# Reading a nanobody interface on a bacterial ABM domain-containing protein

Our starting design is a nanobody of 123 residues that sits against its target, a bacterial ABM domain-containing protein, using CDR2, CDR3 and part of its framework. Every structure here is computed rather than measured, so please take each effect on binding as a prediction drawn from those models.

Here is the target: MILATTKVEDVSHFLDVFSTKGADKRAEHGSKGSTVFRDPNEADRVWVLFDWDEAGWAAFVSDPDVPPILKEAGHVGKPQAAQPAGTYRA

And here is the starting nanobody: EVQLVESGGGLVQPGGSLRLSCAASGFTISSYAMSWVRQAPGKGLEWIGVIIPDGYTHYNPSLKSLVTISRDNSKNTLYLQMNSLRAEDTATYYCAAADTYFGSGGIDYMDYWGQGTTVTVSS

Folding the sequences together gives this model.
Amino acid sequence: MILATTKVEDVSHFLDVFSTKGADKRAEHGSKGSTVFRDPNEADRVWVLFDWDEAGWAAFVSDPDVPPILKEAGHVGKPQAAQPAGTYRA
Amino acid sequence: EVQLVESGGGLVQPGGSLRLSCAASGFTISSYAMSWVRQAPGKGLEWIGVIIPDGYTHYNPSLKSLVTISRDNSKNTLYLQMNSLRAEDTATYYCAAADTYFGSGGIDYMDYWGQGTTVTVSS
């Protein structure tokens, strides 16, 4: 699992690109799915939980086709992925 | 000062093999996702593959049978082995580095790029 966050210019437009061109590229690198959350305080921030391993995520972030897609989606800056801290049964 | 310097390019015949090197200075390659990308004349960038800090590799499916990415951490050097080369593999080959967990400004995921080395596959 990969947890990432980013600011976007417009959440609705971001979701349009995320669910089309973004989805195609993520599937190319082995993503099994994504869940998008809105930040509770920052209206322009989203959180995404990817069903992805680290190798697939690294392949995605190293793919030169990705930055134009992020620009089209209205990303403000580079997305930040969280470092894993632990996994628990409950 | 961070530098990535590719080498090993040149003229090679179809069916031949070539190993490219990427010498890094100013950072430790074993702490980064290290990748190879190529650009054929008049074309866009094409992703080749990546090696992550744990040593796991992931490749472009269309190139997977032709390429192998490796590194020598003691030399701080990344390698690309290419086999069974074809005319369509003629390109400038770049190495690049990205931190997959921490962001910086801009929308480009790659923190560092080399200047490239040119491979020409021709009779």
């Amino acid at each position: 699992m990969i947890l990432a966050t980013t600011k976007v210019e417009d959440v609705s437009h971001f979701l349009d690109v995320f669910s089309t061109k973004g989805a195609d590229k993520r599937a190319e690198h082995g993503s099994k799915g994504s869940t998008v959350f809105r930040d509770p305080n920052e209206a322009d921030r989203v959180w995404v939980l990817f069903d992805w391993d680290e190798a697939g995520w690294a392949a995605f972030v190293s793919d030169p086709d990705v930055p134009p897609i992020l620009k089209e989606a209205g990303h403000v800056g580079k997305p930040q992925a969280a470092q894993p801290a632990g996994t628990y049964r409950a | 000062e961070v530098q990535l310097v590719e080498s090993g390019g040149g003229l090679v015949q179809p069916g031949g093999s070539l190993r490219l090197s990427c010498a890094a200075s100013g950072f430790t390659i074993s702490s980064y996702a290290m990748s190879w990308v190529r650009q054929a004349p008049g074309k866009g960038l094409e992703w080749i593959g990546v090696i992550i800090p744990d040593g796991y590799t992931h490749y472009n499916p269309s190139l997977k049978s032709l390429v192998t990415i490796s590194r020598d951490n003691s030399k701080n050097t990344l390698y690309l082995q290419m086999n069974s080369l074809r005319a369509e593999d003629t390109a400038t080959y770049y190495c690049a580095a990205a931190d997959t967990y921490f962001g910086s400004g801009g929308i480009d995921y790659m923190d560092y790029w080399g200047q490239g080395t040119t491979v020409t596959v021709s009779s």

We number each chain sequentially, without an antibody numbering scheme.

The binder's Val50, Ile52, Tyr56, His58 and Thr100 lie along a target helix that runs from Glu54 to Ser62. Just beyond that helix, framework residues Val37, Leu45 and Trp47 gather around target Pro64. CDR3 also reaches a neighbouring stretch, where binder Tyr101 lies against the target strand at Ala81, and binder Tyr109 and Asp111 meet target Lys78. We compare each design with the current lead, which at first is this starting nanobody.

## The helix face and the CDR3 contacts

We begin with Val50Thr in the binder: a predicted regression from the current lead. Valine rests on target Ala58, Ala59 and Ser62. Threonine has nearly the same shape but trades a methyl for a hydroxyl, which probably suits those alanines less well. That is an inference, because the variant cannot be placed reliably on the target.

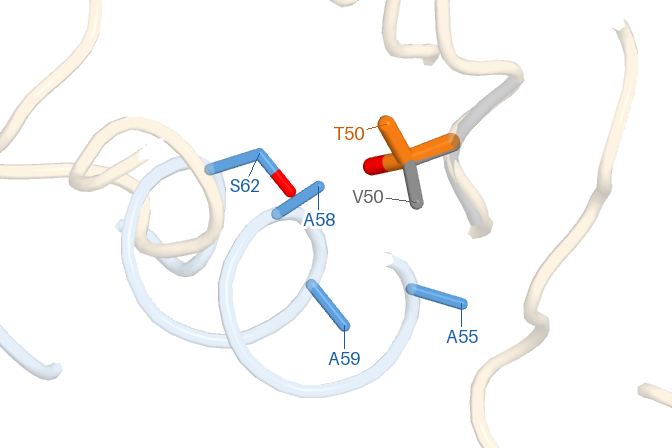
Val50Thr laid onto the earlier pose, with the old side chain gray, the new one orange, and target Ala55, Ala58, Ala59 and Ser62 blue. The close-ups each come from a single predicted structure, whose polar contacts are dashed; the text counts only contacts that most of the models share.

So here's the story with Val50Ala: it is predicted to bind worse. Again we have no trustworthy pose. Alanine is still nonpolar, but it may be too short to reach the helix, which suggests that this position needs some bulk as well. We keep Val50.

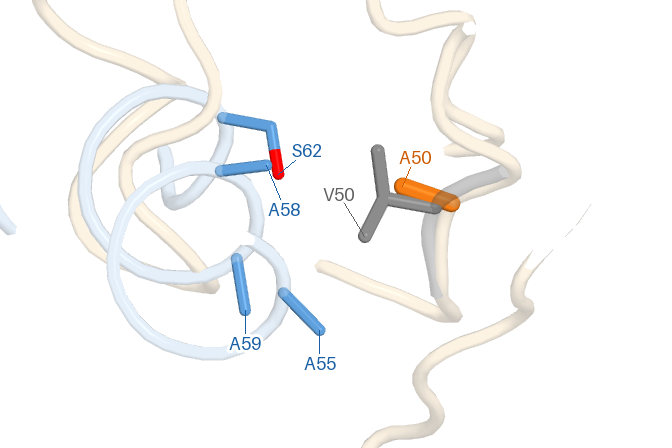
Val50Ala laid onto the earlier pose beside target Ala55, Ala58, Ala59 and Ser62.

If we introduce Thr100Arg, Tyr101Glu and Ser104Gly together, binding is expected to weaken. In the lead, binder Thr100 makes a backbone hydrogen bond with target Trp57, Tyr101 hydrogen-bonds to target Glu54, and Ser104 only grazes target Lys78. The new glutamate could repel Glu54 and the arginine could crowd the helix, but the pose is uncertain and we cannot separate the effects.

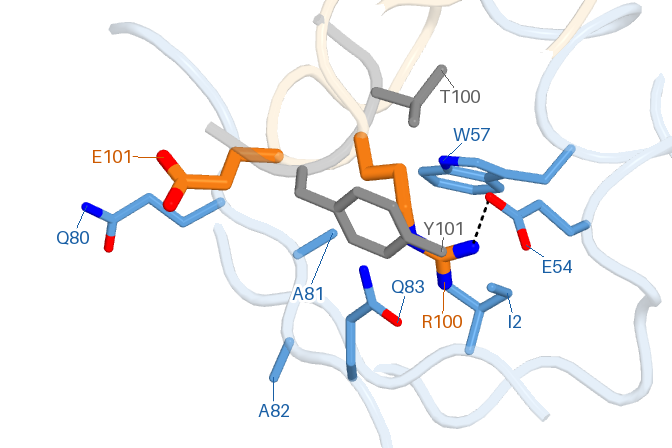
Tyr101Glu and Thr100Arg, with target residues including Glu54, Trp57 and Ala81.

Now Tyr109Trp: predicted binding holds steady. Like tyrosine, tryptophan lies against target Phe60, Val61, Val66, Leu70, Lys78 and Pro79, and it keeps the backbone hydrogen bond to Lys78. This largely hydrophobic patch seems to accept either ring. Elsewhere, binder Tyr56 loses its packing on target Ala55, as does binder Thr100 on target Val61. The lead is unchanged.

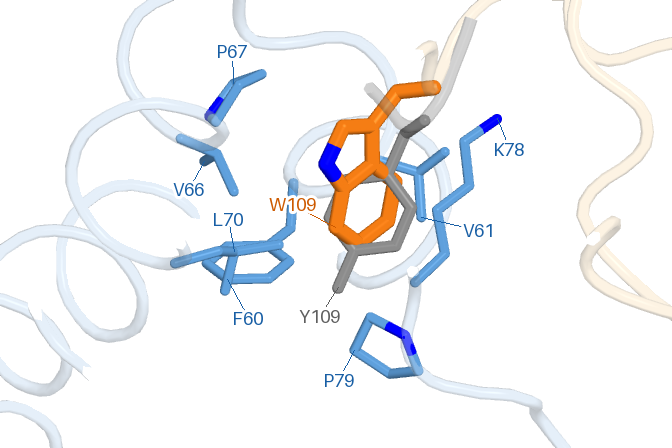
Tyr109Trp among target residues including Phe60, Val61, Leu70 and Pro79.

Next come Val50Asp, Thr100Gln and Ile107Pro: a modelled step down from the current lead, with no dependable pose. Aspartate would bring a charge to the alanine-rich helix, and glutamine is longer than the threonine that fits against target Ala58 and Val61. Proline constrains the loop where isoleucine leaned on target Lys71. Any of these could contribute.

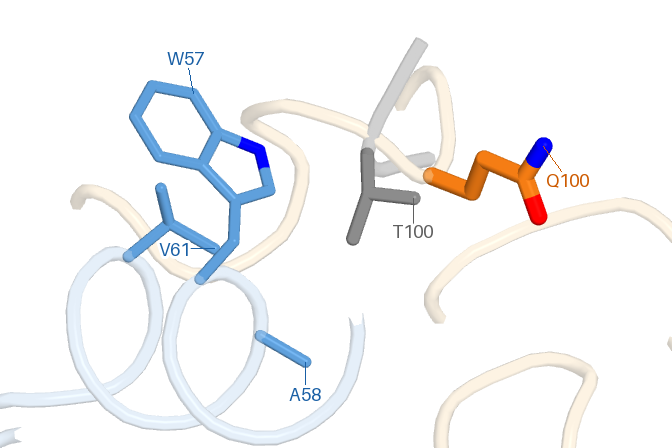
Thr100Gln beside target Trp57, Ala58 and Val61.

## The CDR2 rim and the patch around target Leu70

Here's how Tyr56Thr fares: it is predicted to bind better, and it becomes the current lead. Both side chains rest on target Ala55, so a large ring appears unnecessary for covering that one methyl group. Binder Thr100 also shifts, gaining packing on target Trp57 and losing it on Val61. These small changes do not clearly explain the gain.

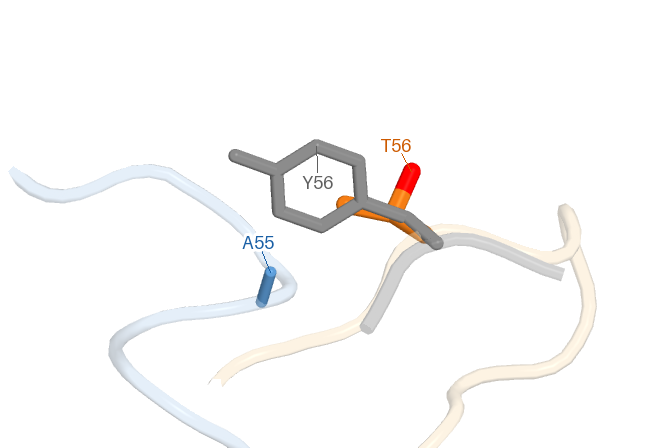
Tyr56Thr next to target Ala55.

If we add His58Ala to the binder, binding is expected to improve, so we carry it forward too. Histidine lay against target Ala59, whereas alanine only brushes target Ala55 and Ala59. Meanwhile, binder Thr100 trades target Trp57 packing back for Val61. Perhaps a bulky, polar ring costs more to accommodate beside these alanines than its contact repays.

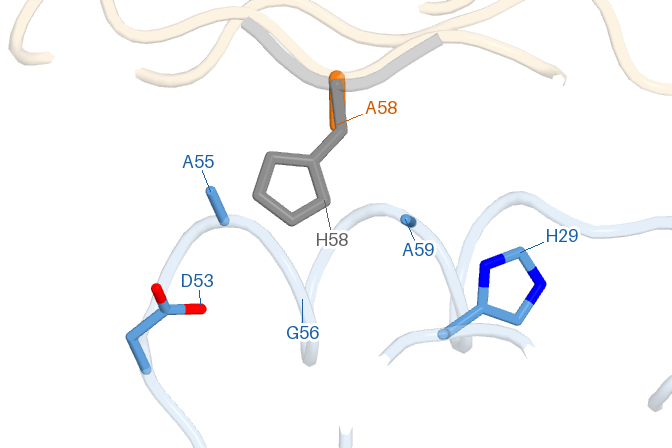
His58Ala with target His29, Asp53, Ala55, Gly56 and Ala59.

Now Ser104His, Ile107Gln and Tyr109Met: computed binding improves, and all three enter the current lead. Binder positions 104 and 107 go from skimming target Lys78 to making no consistent contact. Met109 keeps the packing on target Val61, Leu70 and Pro79 and the backbone hydrogen bond to Lys78, while giving up tyrosine's packing on Val66 and Lys78. Its neighbour Met110 gains target Val61. A flexible, nonpolar chain may settle well into this patch, but we cannot credit any one replacement.

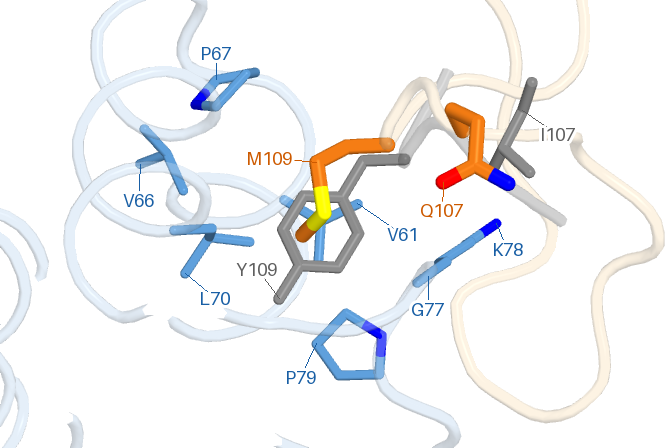
Tyr109Met and Ile107Gln, with target residues including Val61, Leu70, Lys78 and Pro79.

## Along the helix, from target Glu54 to Ser62

Take Ile52Arg, Thr56Tyr and Met110Leu: a large predicted regression from the current lead. Binder Ile52 normally covers target Glu54 and Ala55, Thr56 touches Ala55, and Met110 lies on target Val61 and Ser62. You might expect arginine to pair with Glu54, but no reliable pose emerges to show it. Tyrosine at 56 has already ranked below threonine, though it need not explain the whole drop.

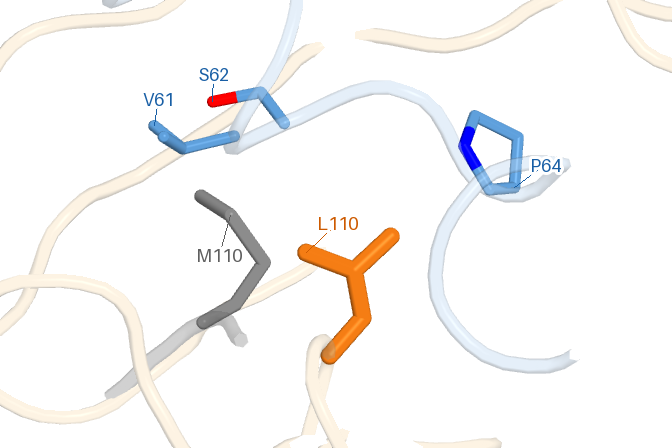
Met110Leu near target Val61, Ser62 and Pro64.

So what about Ala33Phe, Ser35Asp and Tyr101Thr? This design is predicted to bind far worse. CDR1 actually gains contact, with Phe33 spreading over target Glu54, Trp57, Ala58 and Val61, and Asp35 hydrogen-bonding to target Ser62. Binder Thr101 keeps the backbone bond to target Ala81, but loses the hydrogen bond to Glu54 and packs only against Gln83. The framework also suffers: Val37 leaves target Pro64, and Trp47 loses target His29 and its hydrogen bond to Ser62. The new contacts apparently fail to repay the old.

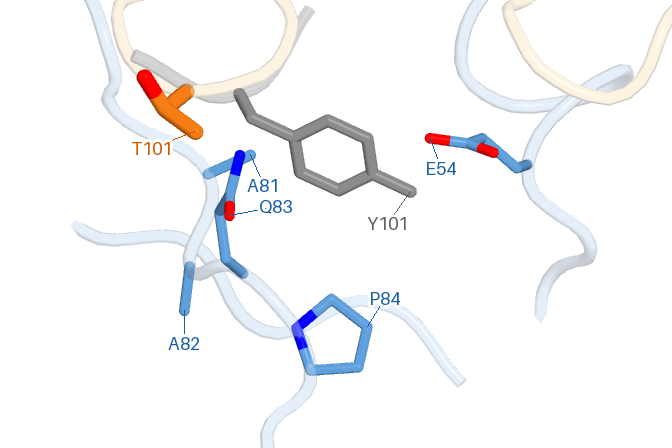
Tyr101Thr with target Glu54 and Ala81 through Pro84.

If we put histidine back into the binder with Ala58His, binding is expected to weaken. Yet histidine packs against target Ala55 and Ala59, which alanine hardly reaches, and it hydrogen-bonds to the Ala55 backbone. So the contacts do not explain the ranking. Still, the comparison favors alanine in both directions, and alanine stays.

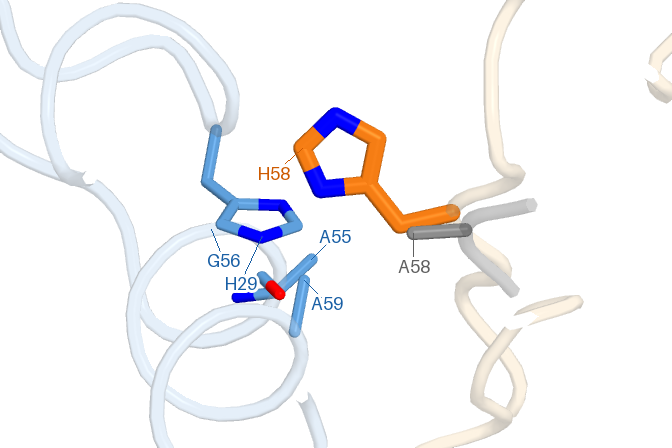
Ala58His with target His29, Ala55, Gly56 and Ala59.

Now Ala33Val, Val50Leu and Gly106Pro: predicted binding deteriorates sharply, and the binder's placement is unresolved. In the lead, binder Val50 sits on target Ala58 and Ala59, with binder Ala33 just reaching the same Ala58. Enlarging both could crowd the helix. Proline might also distort CDR3 where glycine passes close to target Lys78.

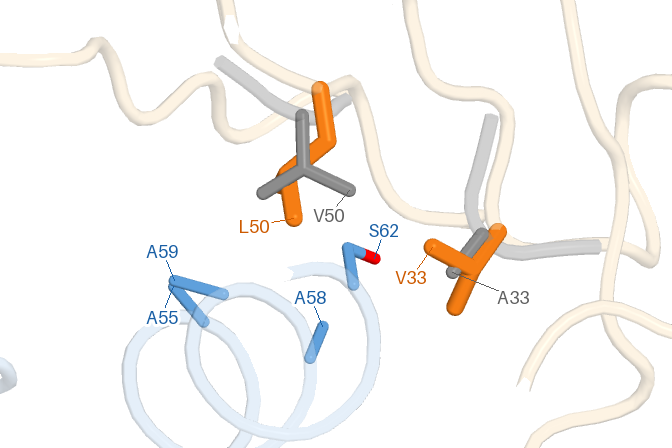
Val50Leu and Ala33Val with target Ala55, Ala58, Ala59 and Ser62.

## Between target Glu54 and the Ala81 strand

Here's the story with Tyr101Leu on its own: it is predicted to bind worse. Tyrosine spans two parts of the target, hydrogen-bonding to Glu54 on the helix and pairing its backbone with Ala81 on the strand. It also packs against Glu54 and the stretch from Ala81 to Pro84. Leucine merely brushes target Ala81 and Ala82, so hydrophobic bulk alone seems a poor substitute for a flat ring tipped with a hydroxyl.

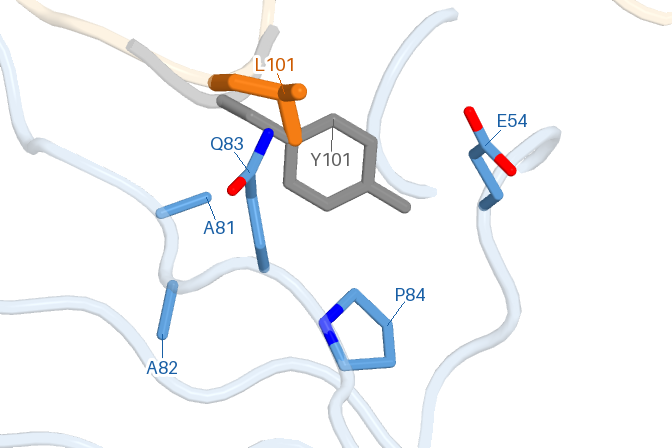
Tyr101Leu beside target Glu54 and Ala81 through Pro84.

If we introduce Ala98Gln, Tyr101Arg and Phe102Leu, binding is expected to weaken greatly. Binder Gln98 reaches target Val61 more fully than alanine did. However, Arg101 keeps only target Gln83 and forms no salt bridge with Glu54, while Leu102 leaves Gln83 for faint contact with target Gln80 and Ala81. Binder Thr100 and Met110 both lose target Val61, and binder Val37 loses target Pro64, suggesting a widely loosened interface.

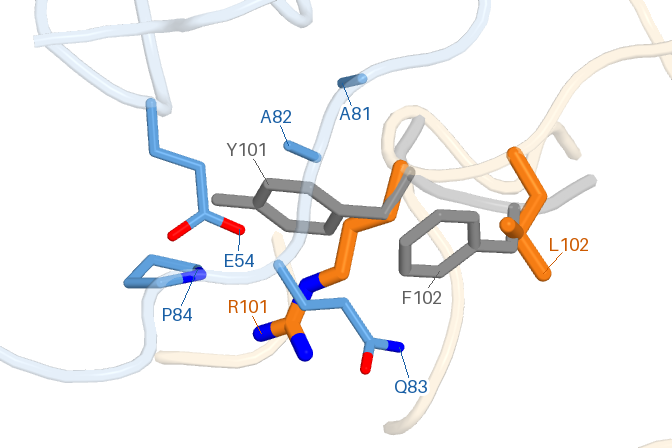
Tyr101Arg and Phe102Leu with target Glu54 and Ala81 through Pro84.

Next, Val50Tyr, Thr56Ile and Asp108Phe: computed binding falls far below the current lead, and no convincing pose emerges. Tyrosine may be too large for valine's place over target Ala58 and Ala59. But we have also changed the residue touching target Ala55 and removed a negative charge near target Lys78, so the cause stays open.

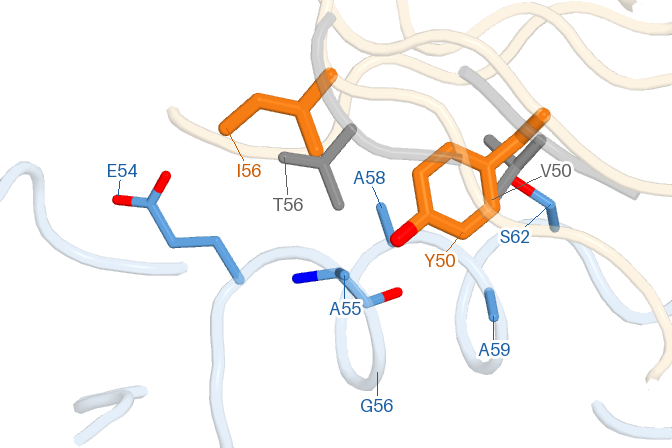
Val50Tyr and Thr56Ile, with target residues including Ala55, Ala58, Ala59 and Ser62.

Consider Val50Thr, Thr100Asn and Tyr101Phe: a large predicted regression. Each replacement looks conservative, and each sheds contact. Binder Thr50 keeps target Ala58 but loses Ala59, and Asn100 keeps the backbone bond to target Trp57 without threonine's packing. Phe101 touches target Glu54 but has no hydroxyl to bond with it, and it leaves the strand. The hydrogen bond to target Ser62 passes from binder Trp47 to Ser35, and binder Met110 loses target Val61. Modest losses may be adding up.

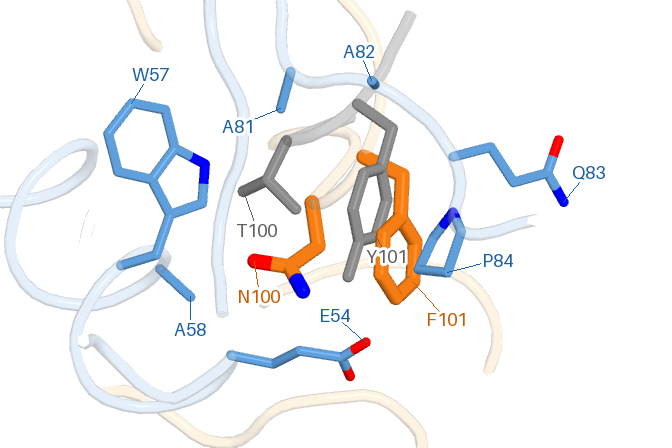
Tyr101Phe and Thr100Asn, with target residues including Glu54, Trp57, Ala58 and Ala81.

If we bring in Ala98Leu, Tyr101Ile and Asp108Glu, binding is expected to weaken. Binder Leu98 packs against target Val61, and binder Glu108 makes a backbone hydrogen bond to target Lys78, both firmer contacts than before. But Ile101 rests on target Glu54, Trp57 and Ala58, giving up the strand and tyrosine's hydrogen bonds. Binder Thr100 also loses target Ala58, and binder Met110 loses target Val61. The missing link between helix and strand may outweigh the gains.

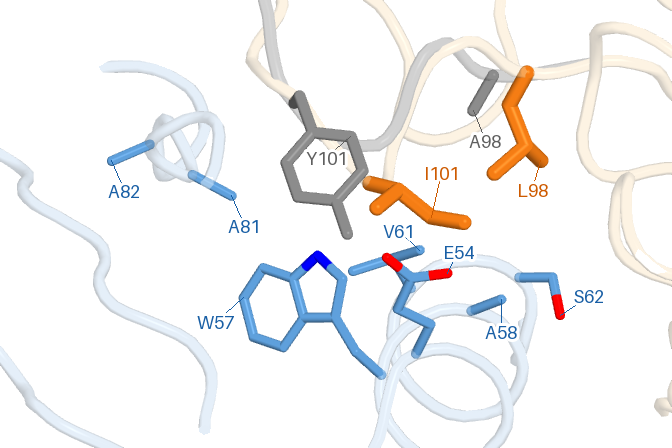
Tyr101Ile and Ala98Leu, with target residues including Glu54, Trp57, Ala58, Val61 and Ala81.

And how about Val50Thr and Tyr101Phe with Gln107Ile? This design is predicted to bind far worse than the current lead, and its pose is too uncertain to read. Binder Gln107 has no stable contact to lose. Suspicion therefore falls on the hydroxyl added near the target's alanines and the one removed near its Glu54, although this design isolates neither.

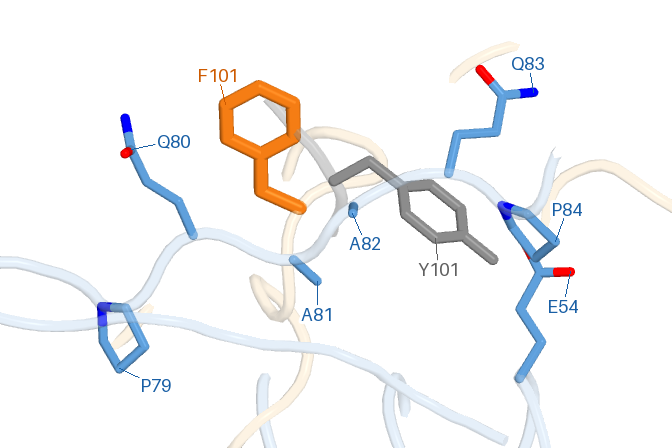
Tyr101Phe laid onto the earlier pose, with target Glu54 and Pro79 through Pro84.

## CDR1 and the charges around target Lys78

Now Ala33Val, Asp108Glu and Asp111Asn: modelled binding deteriorates sharply, and the lead stands. Binder Val33 rests more fully on target Ala58, while Glu108, like the aspartate before it, only skims target Lys78. Neutral Asn111 loses the salt bridge to that lysine. Binder Thr100 also loses its backbone bond to target Trp57 and its packing on Ala58 and Val61. The missing charge could be responsible, as could valine nudging Thr100 off the helix.

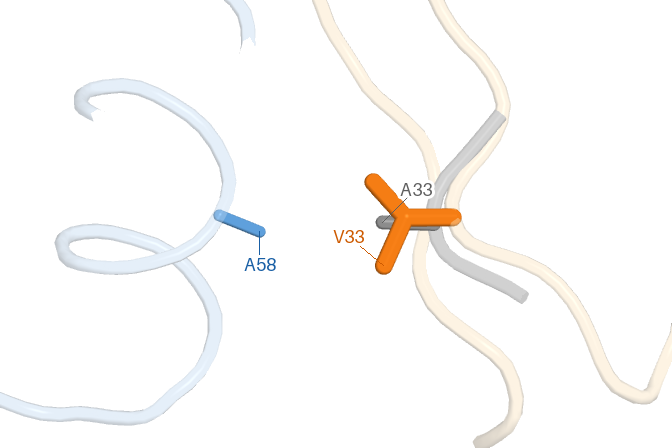
Ala33Val beside target Ala58.

## The whole interface

The best design overall carries Tyr56Thr, His58Ala, Ser104His, Ile107Gln and Tyr109Met. It is predicted to bind far better than the starting nanobody, with moderate confidence in its modelled interface.

Here is its sequence: EVQLVESGGGLVQPGGSLRLSCAASGFTISSYAMSWVRQAPGKGLEWIGVIIPDGTTAYNPSLKSLVTISRDNSKNTLYLQMNSLRAEDTATYYCAAADTYFGHGGQDMMDYWGQGTTVTVSS

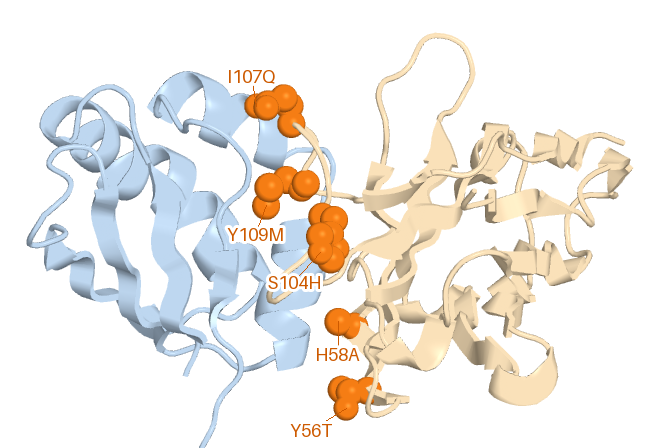
The whole final complex, with the target pale blue, the binder pale orange, and side chains that differ from the start as orange spheres.

So what does this target want from a binder? Along its helix, the predictions favor compact side chains: a nonpolar valine at binder position 50, threonine at 56 and alanine at 58. Binder Ile52 and Thr100 line the same face, though we see them replaced only alongside other changes. Framework Val37, Leu45 and Trp47, which are never varied, enclose target Pro64.

In CDR3, the predictions favor tyrosine at 101, linking target Glu54 to the Ala81 strand. Position 109 suits a sizeable, mostly nonpolar side chain against target Val61, Leu70 and Pro79. The best design has methionine there and at 110, and keeps Asp111 paired with target Lys78.

The models argue against shrinking binder Val50 or making it polar, against tyrosine at 56 or histidine at 58, and against replacing Tyr101. With less certainty, since these changes come in groups, they also disfavor extra bulk at 33 or 50 and losing the charge at 111.